The binder covers a surface of the RNA polymerase alpha subunit C-terminal domain-containing protein from Microvirga that combines exposed hydrophobic side chains, charged helical residues and a glycine-containing loop leading into a helix. Every structure and effect described here is computed, and none is measured.

Target sequence: MPNHYQERWEGPIGGLRLPFAAWKCLQDEGIKTIDQLKAKADRLEKFVGIGPRLAHIIRQELARMEAAERQTSDEA

Starting antibody Fv: VH: EVQLVESGGNLVQPGGSLRLSCEVSGFTISSYAMSWVRQAPGQGLEWLSIIFRKGDTFYAESVKDRFTISRPDSKNTLYLQMNSLRAEDTGTYFCARDTQNDYYDMDVWGQGTTVTVSS VL: DIQMTQSPSSLSASVGDRVTITCQASQDILFLLNWYQQKPGKAPKLLIYGDDTLQTGVSSKFSGSGSGTHFTLTISSLQPEDIATYYCQQSGAFIYSFGGGTKVEIK

The two are predicted to dock like this:
């Protein structure tokens, strides 16, 4: 820790933890929901300001969030 | 050949105004983010402001509401309008090209222009 | 705001010495840390971007490493041309900030 900082990288799309630069780039492209993000996840590098490293981080967060949703559903 | 040239630095009185220019060559200014960074005499670097490729802007708290960054695309020139100047604004002002990629690094810098704020 | 604490503020070393400069961020900034060299009377020059990637044209005697909040710049063999002040800069938030700088001299 400070794991509190990492958990506080929250933004407009609940559950994702992204650096501010990534949030700005997604907002600039009009991405406001998780479904909109998933629909464009394979072409994030086309967004202004997103290269391979930020795109990887965003995809990792999507994968983490989907794994957590799957586990919660299985346990409930 | 990529080049940034600052101008407009001068001696001004406290409370005064000054406009700095940064003329770019070798690239289209709107294809990059652009920043202003200053350095007081004998001191470190202080980031002041950025204008992104889409035209949105951010400012350091120390200059927010007093300084305005702008980039009229037709002129290939970056500006910094400085109002309500204070003695602590004295320093060398650099413009820098920001890659606005994954790293947001400032890869090309001008040589600076000197601003002195004193009575 | 993200505070960058750079140390030491100055150092003096012999030609050929290995030199290490550190920066610590007040918050996790991932790889969004850049290093600049500023020689006396000159503009800053980008050395390393994204924590550990060498800028084109920069000597491989410079290297960067780091994790989240703690970053280092290493000069493997100090030479007279390396007399400069070195700065780290975070880009993890769009209110960027620089470390206080490390002035490197040769004794």
């Amino acid at each position: 820790m400070p794991n509190h900082y990492q958990e506080r990288w929250e933004g407009p799309i609940g559950g994702l933890r992204l650096p501010f630069a990534a949030w700005k780039c997604l907002q600039d492209e009009g991405i406001k929901t998780i479904d909109q993000l998933k629909a464009k996840a394979d072409r994030l590098e086309k967004f202004v300001g997103i290269g391979p490293r930020l795109a990887h981080i965003i995809r990792q967060e999507l994968a983490r969030m989907e794994a957590a949703e799957r586990q919660t559903s299985d346990e409930a | 050949e990529v080049q940034l040239v600052e101008s407009g630095g001068n001696l001004v009185q406290p409370g005064g105004s000054l406009r700095l220019s940064c003329e770019v060559s070798g690239f289209t200014i709107s294809s990059y983010a652009m920043s202003w960074v200053r350095q007081a005499p004998g001191q470190g670097l202080e980031w002041l402001s950025i204008i992104f490729r889409k035209g949105d802007t951010f400012y350091a708290e120390s200059v927010k509401d007093r300084f305005t960054i702008s980039r009229p695309d037709s002129k290939n020139t970056l500006y910094l309008q400085m109002n309500s100047l204070r003695a602590e604004d004295t320093g060398t002002y650099f413009c820098a090209r920001d890659t606005q990629n994954d790293y947001y690094d400032m890869d090309v810098w001008g040589q600076g222009t000197t601003v002195t704020v004193s009575s | 705001d993200i505070q960058m604490t750079q140390s030491p503020s100055s150092l003096s070393a012999s030609v050929g010495d290995r030199v290490t400069i550190t920066c610590q961020a007040s918050q996790d900034i991932l790889f969004l840390l850049n290093w600049y060299q500023q020689k006396p009377g000159k503009a800053p020059k980008l050395l390393i971007y994204g924590d550990d990637t060498l800028q084109t044209g920069v000597s491989s005697k410079f290297s960067g490493s780091g994790s989240g909040t703690h970053f280092t710049l290493t000069i493997s063999s100090l030479q007279p041309e390396d007399i400069a002040t070195y700065y780290c800069q975070q880009s993890g938030a769009f209110i960027y900030s620089f470390g206080g700088g490390t002035k490197v001299e040769i004794k």

Heavy- and light-chain residues carry the prefixes H: and L:, and target residues have none. Numbering is sequential along each chain. Each mutant is compared with the parent sequence, the best design up to that point.

At the start, CDR-H2 lies against F20, K24, D28 and V48, while CDR-H3 meets A21 and the stretch from G49 to L54. On the light chain, CDR-L1 touches W9, P19, R53 and I57, and CDR-L3 reaches F20, A21 and K24.

## Mutant 1: H:101 and L:94

The mutations are H:N101→Y and L:F94→M, and the resulting antibody is predicted to bind more tightly than the parent sequence. In CDR-H3, the asparagine only grazes G49, whereas tyrosine packs against G49 and G51. Glycines leave the backbone exposed, so a flat ring plausibly suits this loop. In CDR-L3, methionine keeps the phenylalanine's contact with F20, gives up A21 and K24, and reaches M1.

The pose also shifts. H:F52 and H:Y104 now lie against F20, while the hydrogen bonds from H:K54 to the D28 backbone and from H:Y104 to the G49 backbone disappear. Neither mutation can be credited alone, and both are carried forward.

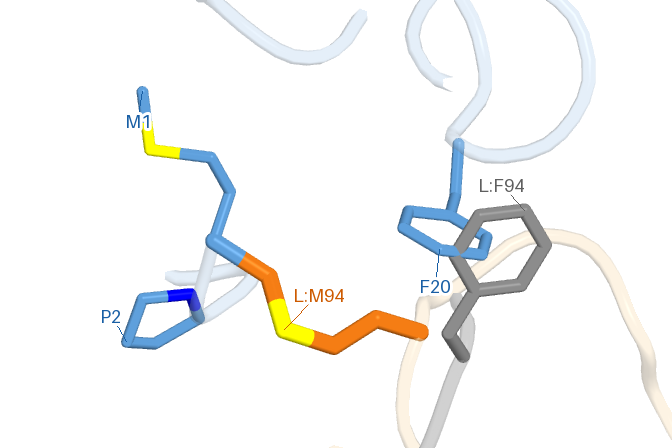
L:F94→M near M1, P2 and F20, with the old binder laid onto the new pose, the old side chain gray, the new one orange and target residues blue. Each close-up shows one of several predicted models, with close polar atoms joined by dashes; some don't hold up in repeat predictions, and the text doesn't count them.

## Mutant 2: H:103 and L:53

The mutant with H:Y103→G and L:T53→N shows improved predicted binding. The CDR-H3 tyrosine packs on R53 and hydrogen-bonds to it, while glycine merely brushes A21 and L54. In CDR-L2, threonine and asparagine both make only glancing contact with R53. These contacts do not explain the gain, although glycine may relieve crowding or let the loop bend more comfortably. Both mutations join the parent sequence.

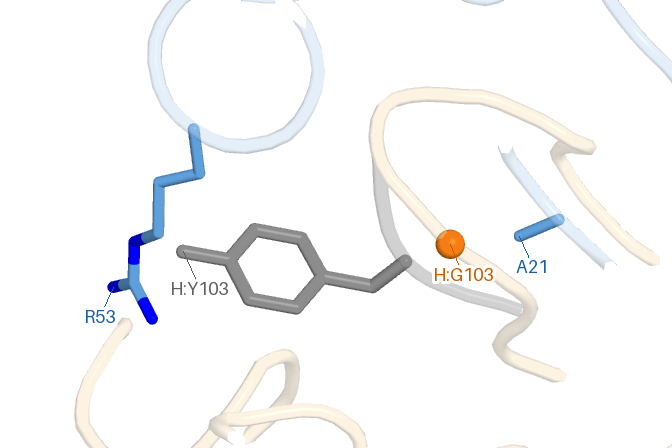
H:Y103→G with target residues A21 and R53.

## Mutant 3: H:56 and L:50

Combining H:D56→I with L:G50→N renders the antibody a far weaker binder in the prediction. In the parent sequence, H:D56 of CDR-H2 forms a salt bridge with K24, and the backbone of L:G50 in CDR-L2 hydrogen-bonds to R53. The mutant cannot be placed reliably on the target, so its contacts are unknown. Isoleucine has no charge to offer a lysine, which is a plausible cause, but the asparagine may also contribute. The pair is discarded.

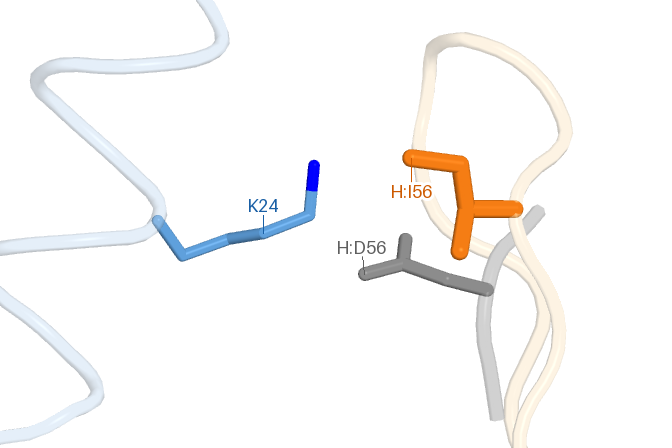
H:D56→I with target residue K24.

## Mutant 4: H:56 and L:31

In the calculations, H:D56→R with L:F31→K greatly weakens binding. The parent's aspartate pairs with K24, and its CDR-L1 phenylalanine rests on R53, L54 and I57. No dependable binding geometry emerges for the mutant. Either change could be responsible: arginine would put a positive charge beside K24, and lysine would put one beside R53 while removing a ring from a hydrophobic patch. Neither is kept.

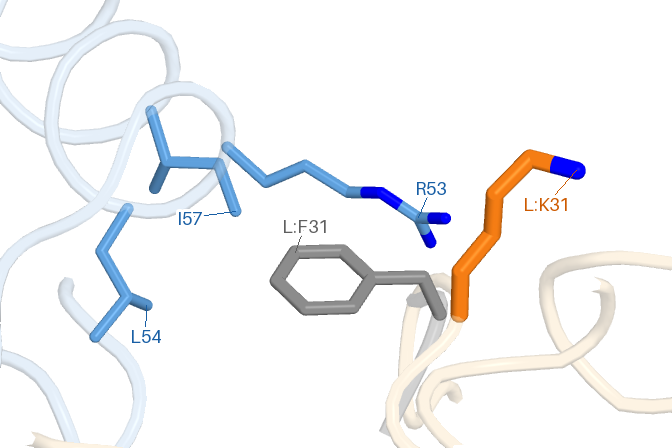
L:F31→K near R53, L54 and I57, with the mutant laid onto the earlier design's pose.

## Mutant 5: H:101 and H:103

Set against the parent sequence, H:Y101→L with H:G103→V is predicted to bind less well. Leucine still touches G49 but loses the tyrosine's contact with G51. Valine makes no lasting target contact, where glycine lightly touched A21 and L54. Reduced coverage of the target loop and a stiffer, branched residue in CDR-H3 are both possible explanations. The parent sequence stands.

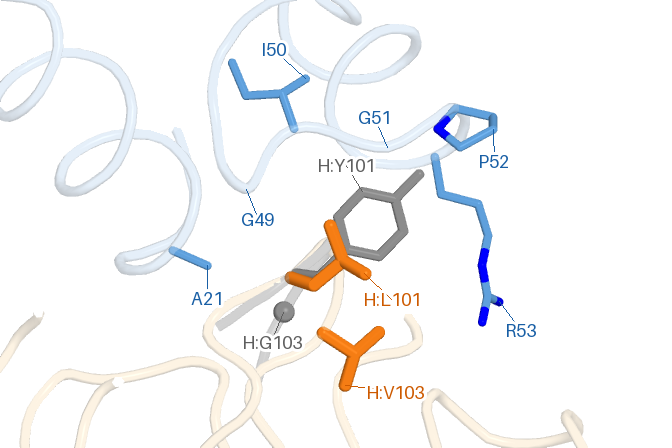
H:Y101→L and H:G103→V with A21 and the target stretch from G49 to R53.

## Mutant 6: H:102 and L:50

Here H:D102→T and L:G50→Y are evaluated, and the result is expected to be a much looser binder. In the parent sequence, H:D102 makes a backbone-to-backbone hydrogen bond with G49, and it also hydrogen-bonds to the backbone of G51, R53 and L54 while packing against them. This is the start of a helix, where free backbone NH groups welcome a carboxylate.

Neutral threonine would probably fill that role poorly, and tyrosine adds bulk where L:G50 bonds to R53. The mutant's placement is too uncertain to show which matters, and both mutations are dropped.

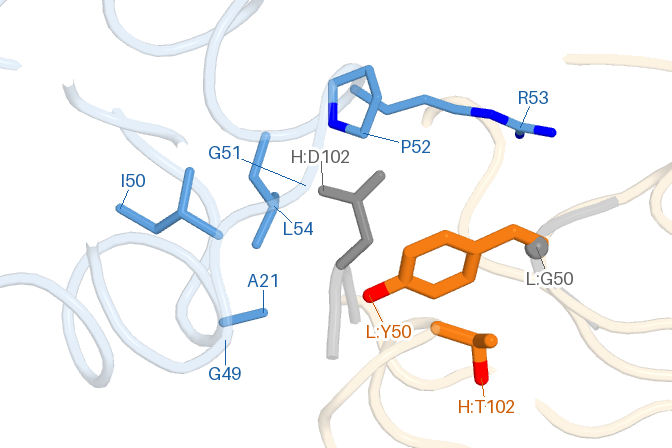
H:D102→T and L:G50→Y near A21 and G49 to L54, with the mutant laid onto the earlier design's pose.

## Mutant 7: H:53 and H:102

The mutant carrying H:R53→K and H:D102→Y shows sharply reduced predicted binding. The parent's CDR-H2 arginine packs on V48 and its aspartate caps the helix, but the mutant yields no trustworthy complex. Lysine preserves the arginine's charge, whereas tyrosine changes both charge and size at H:102. Together with mutant 6, this suggests that the aspartate is important, though neither mutant isolates it. The parent sequence is retained.

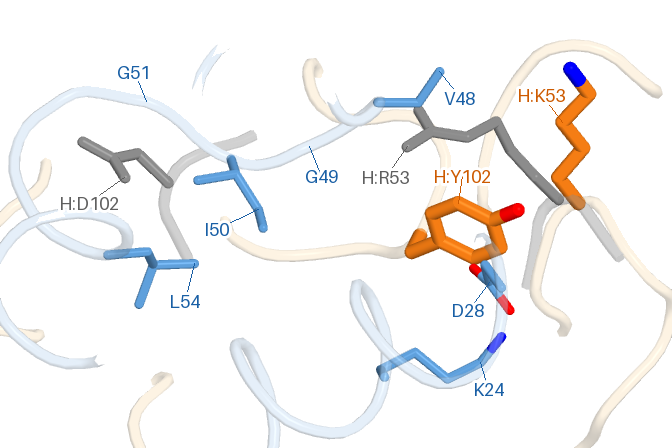
H:R53→K and H:D102→Y near K24, D28, V48 to G51 and L54, with the mutant laid onto the earlier design's pose.

## Mutant 8: H:103 and L:50

Pairing H:G103→V with L:G50→S makes the antibody a weaker binder in the model. Serine keeps the backbone hydrogen bond to R53 and adds packing against it. Valine again finds no stable contact, and L:L30 loses its contact with P19. Since valine appears in this decline and in mutant 5, it is the likelier culprit. Neither mutation is adopted.

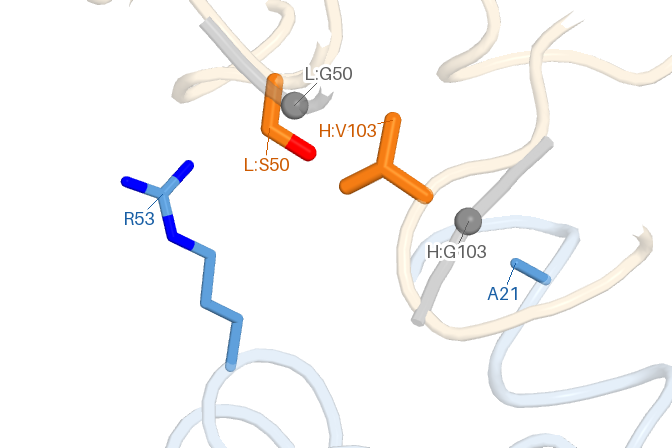
H:G103→V and L:G50→S with target residues A21 and R53.

## Mutant 9: H:100 and L:50

H:Q100→Y with L:G50→Q is predicted to leave binding about unchanged. In CDR-H3, the original glutamine skims K24, D28 and G49, while tyrosine packs on V48. The new glutamine at L:50 preserves the backbone hydrogen bond to R53, and L:D28 gains contact with Y5.

L:50 can evidently hold a sizeable side chain, at least in this combination, so the earlier losses cannot simply be blamed on a need for glycine there. With no clear gain, the parent sequence stays.

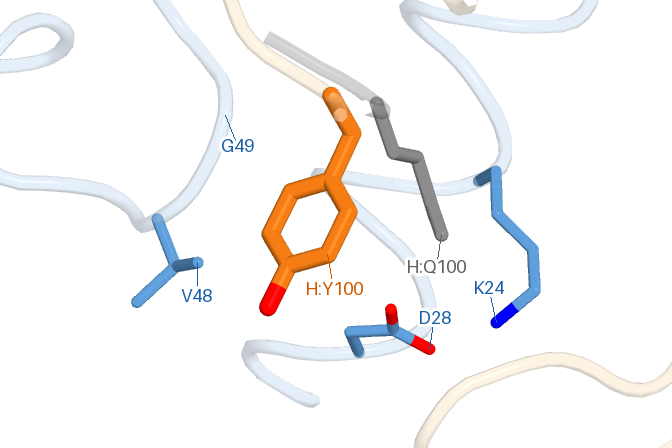
H:Q100→Y with target residues K24, D28, V48 and G49.

## Mutant 10: H:58

Compared with the parent sequence, H:F58→Y comes out roughly equivalent in predicted binding. This CDR-H2 phenylalanine touches F20 in the starting design but has no consistent contact in the current parent, and tyrosine packs on F20 again. The contact seems marginal, with either ring acceptable. Phenylalanine remains.

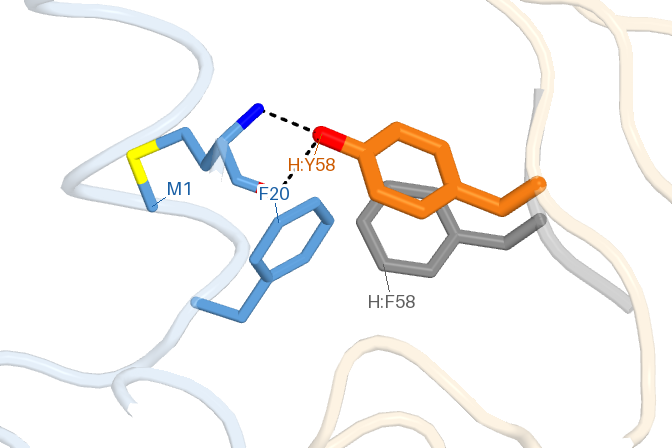
H:F58→Y with target residues M1 and F20.

## Mutant 11: H:54 and H:103

The mutations under test are H:K54→R and H:G103→M, and the antibody is computed to bind far more loosely. In CDR-H2, arginine keeps the lysine's packing on D28 and adds a hydrogen bond to its backbone. Methionine only grazes R53 and L54, in place of glycine's slight contact with A21 and L54.

The contacts do not account for so large a loss. However, every mutant that restores a side chain at H:103 fares worse, suggesting that the loop prefers glycine. Both mutations are rejected.

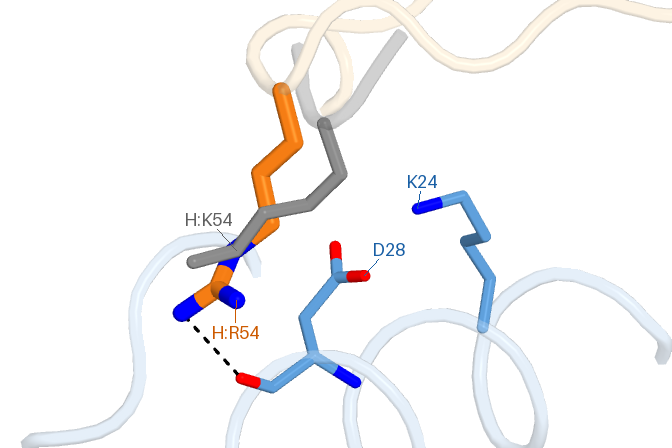
H:K54→R with target residues K24 and D28.

## Mutant 12: L:96

The L:Y96→F mutant shows stronger predicted binding. Neither ring at this CDR-L3 position makes sustained contact with the target, but the backbone of L:D28 gains a hydrogen bond to R8. Because this mutation is made alone, the gain belongs to it. The mechanism is presumably indirect, perhaps an adjustment of the light-chain loops once the hydroxyl is gone. It enters the parent sequence.

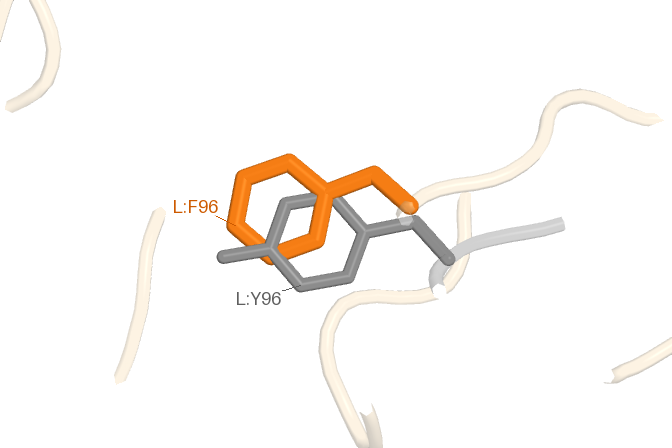
L:Y96→F, with no target residue close enough to be drawn.

## Mutant 13: L:51

L:D51→A makes the antibody neither appreciably stronger nor weaker as a predicted binder. The CDR-L2 aspartate only brushes R53, and alanine has no persistent contact. An acid near an arginine apparently adds little when the two hardly meet. The mutation is not carried forward.

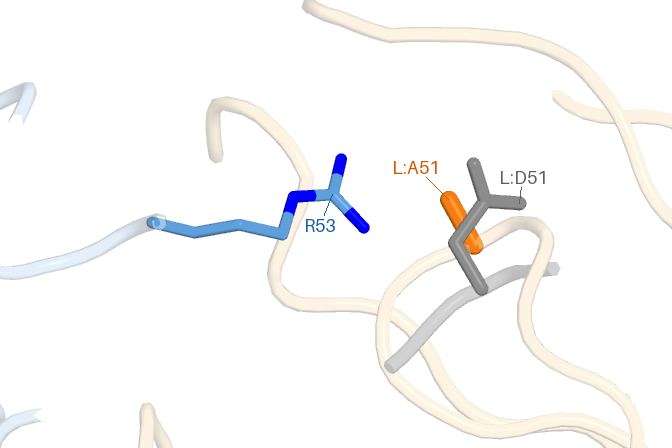
L:D51→A with target residue R53.

## Mutant 14: H:52 and H:100

In the modelling, H:F52→L with H:Q100→L severely weakens binding. The parent's CDR-H2 phenylalanine lies against F20 and K24, while H:Q100 only skims K24, D28 and G49. The mutant has no convincing placement from which to read new contacts. Since H:100 accepts tyrosine in mutant 9, suspicion falls on the loss of the H:52 ring, though leucine at H:100 is not cleared. The parent sequence is unchanged.

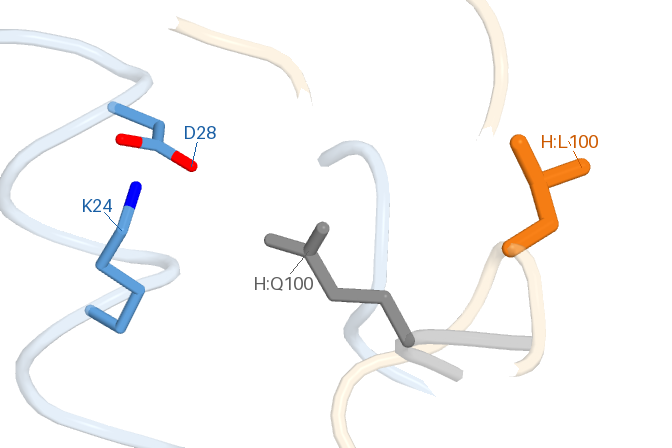
H:Q100→L near K24 and D28, with the mutant laid onto the earlier design's pose.

## Mutant 15: H:53 and H:104

Relative to the parent sequence, H:R53→W with H:Y104→G is predicted to bind much worse. Tryptophan extends the arginine's contact with V48 to C25 and G49, but glycine loses the CDR-H3 tyrosine's packing on F20 and A21.

The pose moves: H:D56 gains packing on K24, H:Y101 leaves G49, and L:Q27 loses its hydrogen bond and packing with R8. The missing tyrosine, displacement by the bulky tryptophan, or both could explain the loss. Neither mutation is kept.

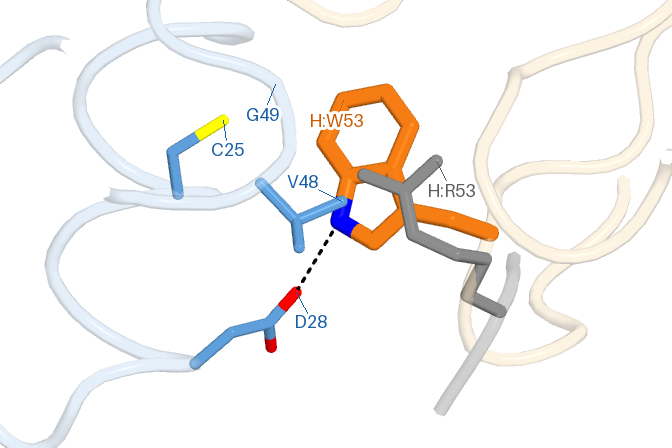
H:R53→W with target residues C25, D28, V48 and G49.

## What the target wants

The best design is mutant 12, which carries H:N101→Y, H:Y103→G, L:T53→N, L:F94→M and L:Y96→F. It is predicted to bind far better than the starting antibody, and its interface is modelled with confidence.

Final sequence: VH: EVQLVESGGNLVQPGGSLRLSCEVSGFTISSYAMSWVRQAPGQGLEWLSIIFRKGDTFYAESVKDRFTISRPDSKNTLYLQMNSLRAEDTGTYFCARDTQYDGYDMDVWGQGTTVTVSS VL: DIQMTQSPSSLSASVGDRVTITCQASQDILFLLNWYQQKPGKAPKLLIYGDDNLQTGVSSKFSGSGSGTHFTLTISSLQPEDIATYYCQQSGAMIFSFGGGTKVEIK

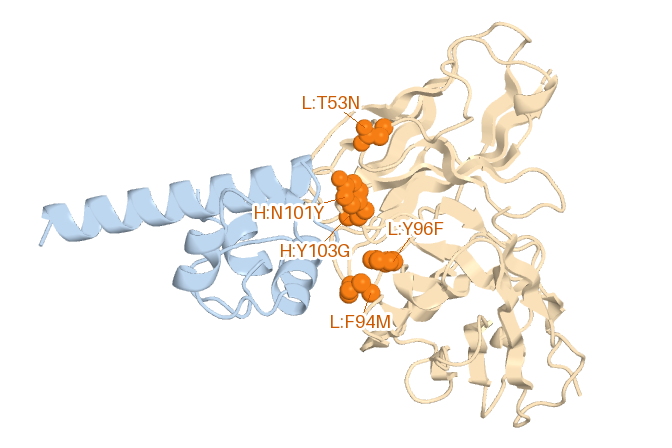
The whole final complex, with the target pale blue, the binder pale orange and the side chains that differ from the start as orange spheres.

The predictions favor aspartate at H:102, against the backbone from G49 to L54, and at H:56, opposite K24. They favor aromatic rings at H:52 on F20 and K24, at H:104 on F20 and A21, at H:101 over G49 and G51, and at L:31 on R53 and I57. These preferences are inferred from paired mutations.

Around this core, L:M94 and H:F58 meet F20, L:L30 and L:L32 cover P19, L:Q27 and L:D28 engage R8, and L:D52 forms a salt bridge with R53. Away from firm contact, the predictions favor glycine at H:103 and phenylalanine at L:96, while H:58 tolerates tyrosine and L:51 tolerates alanine.

The models argue against replacing the aspartates at H:56 and H:102, removing the core rings, placing positive charge against K24 or R53, and putting valine or methionine at H:103. Additional contacts alone do not reliably improve predicted binding to this surface.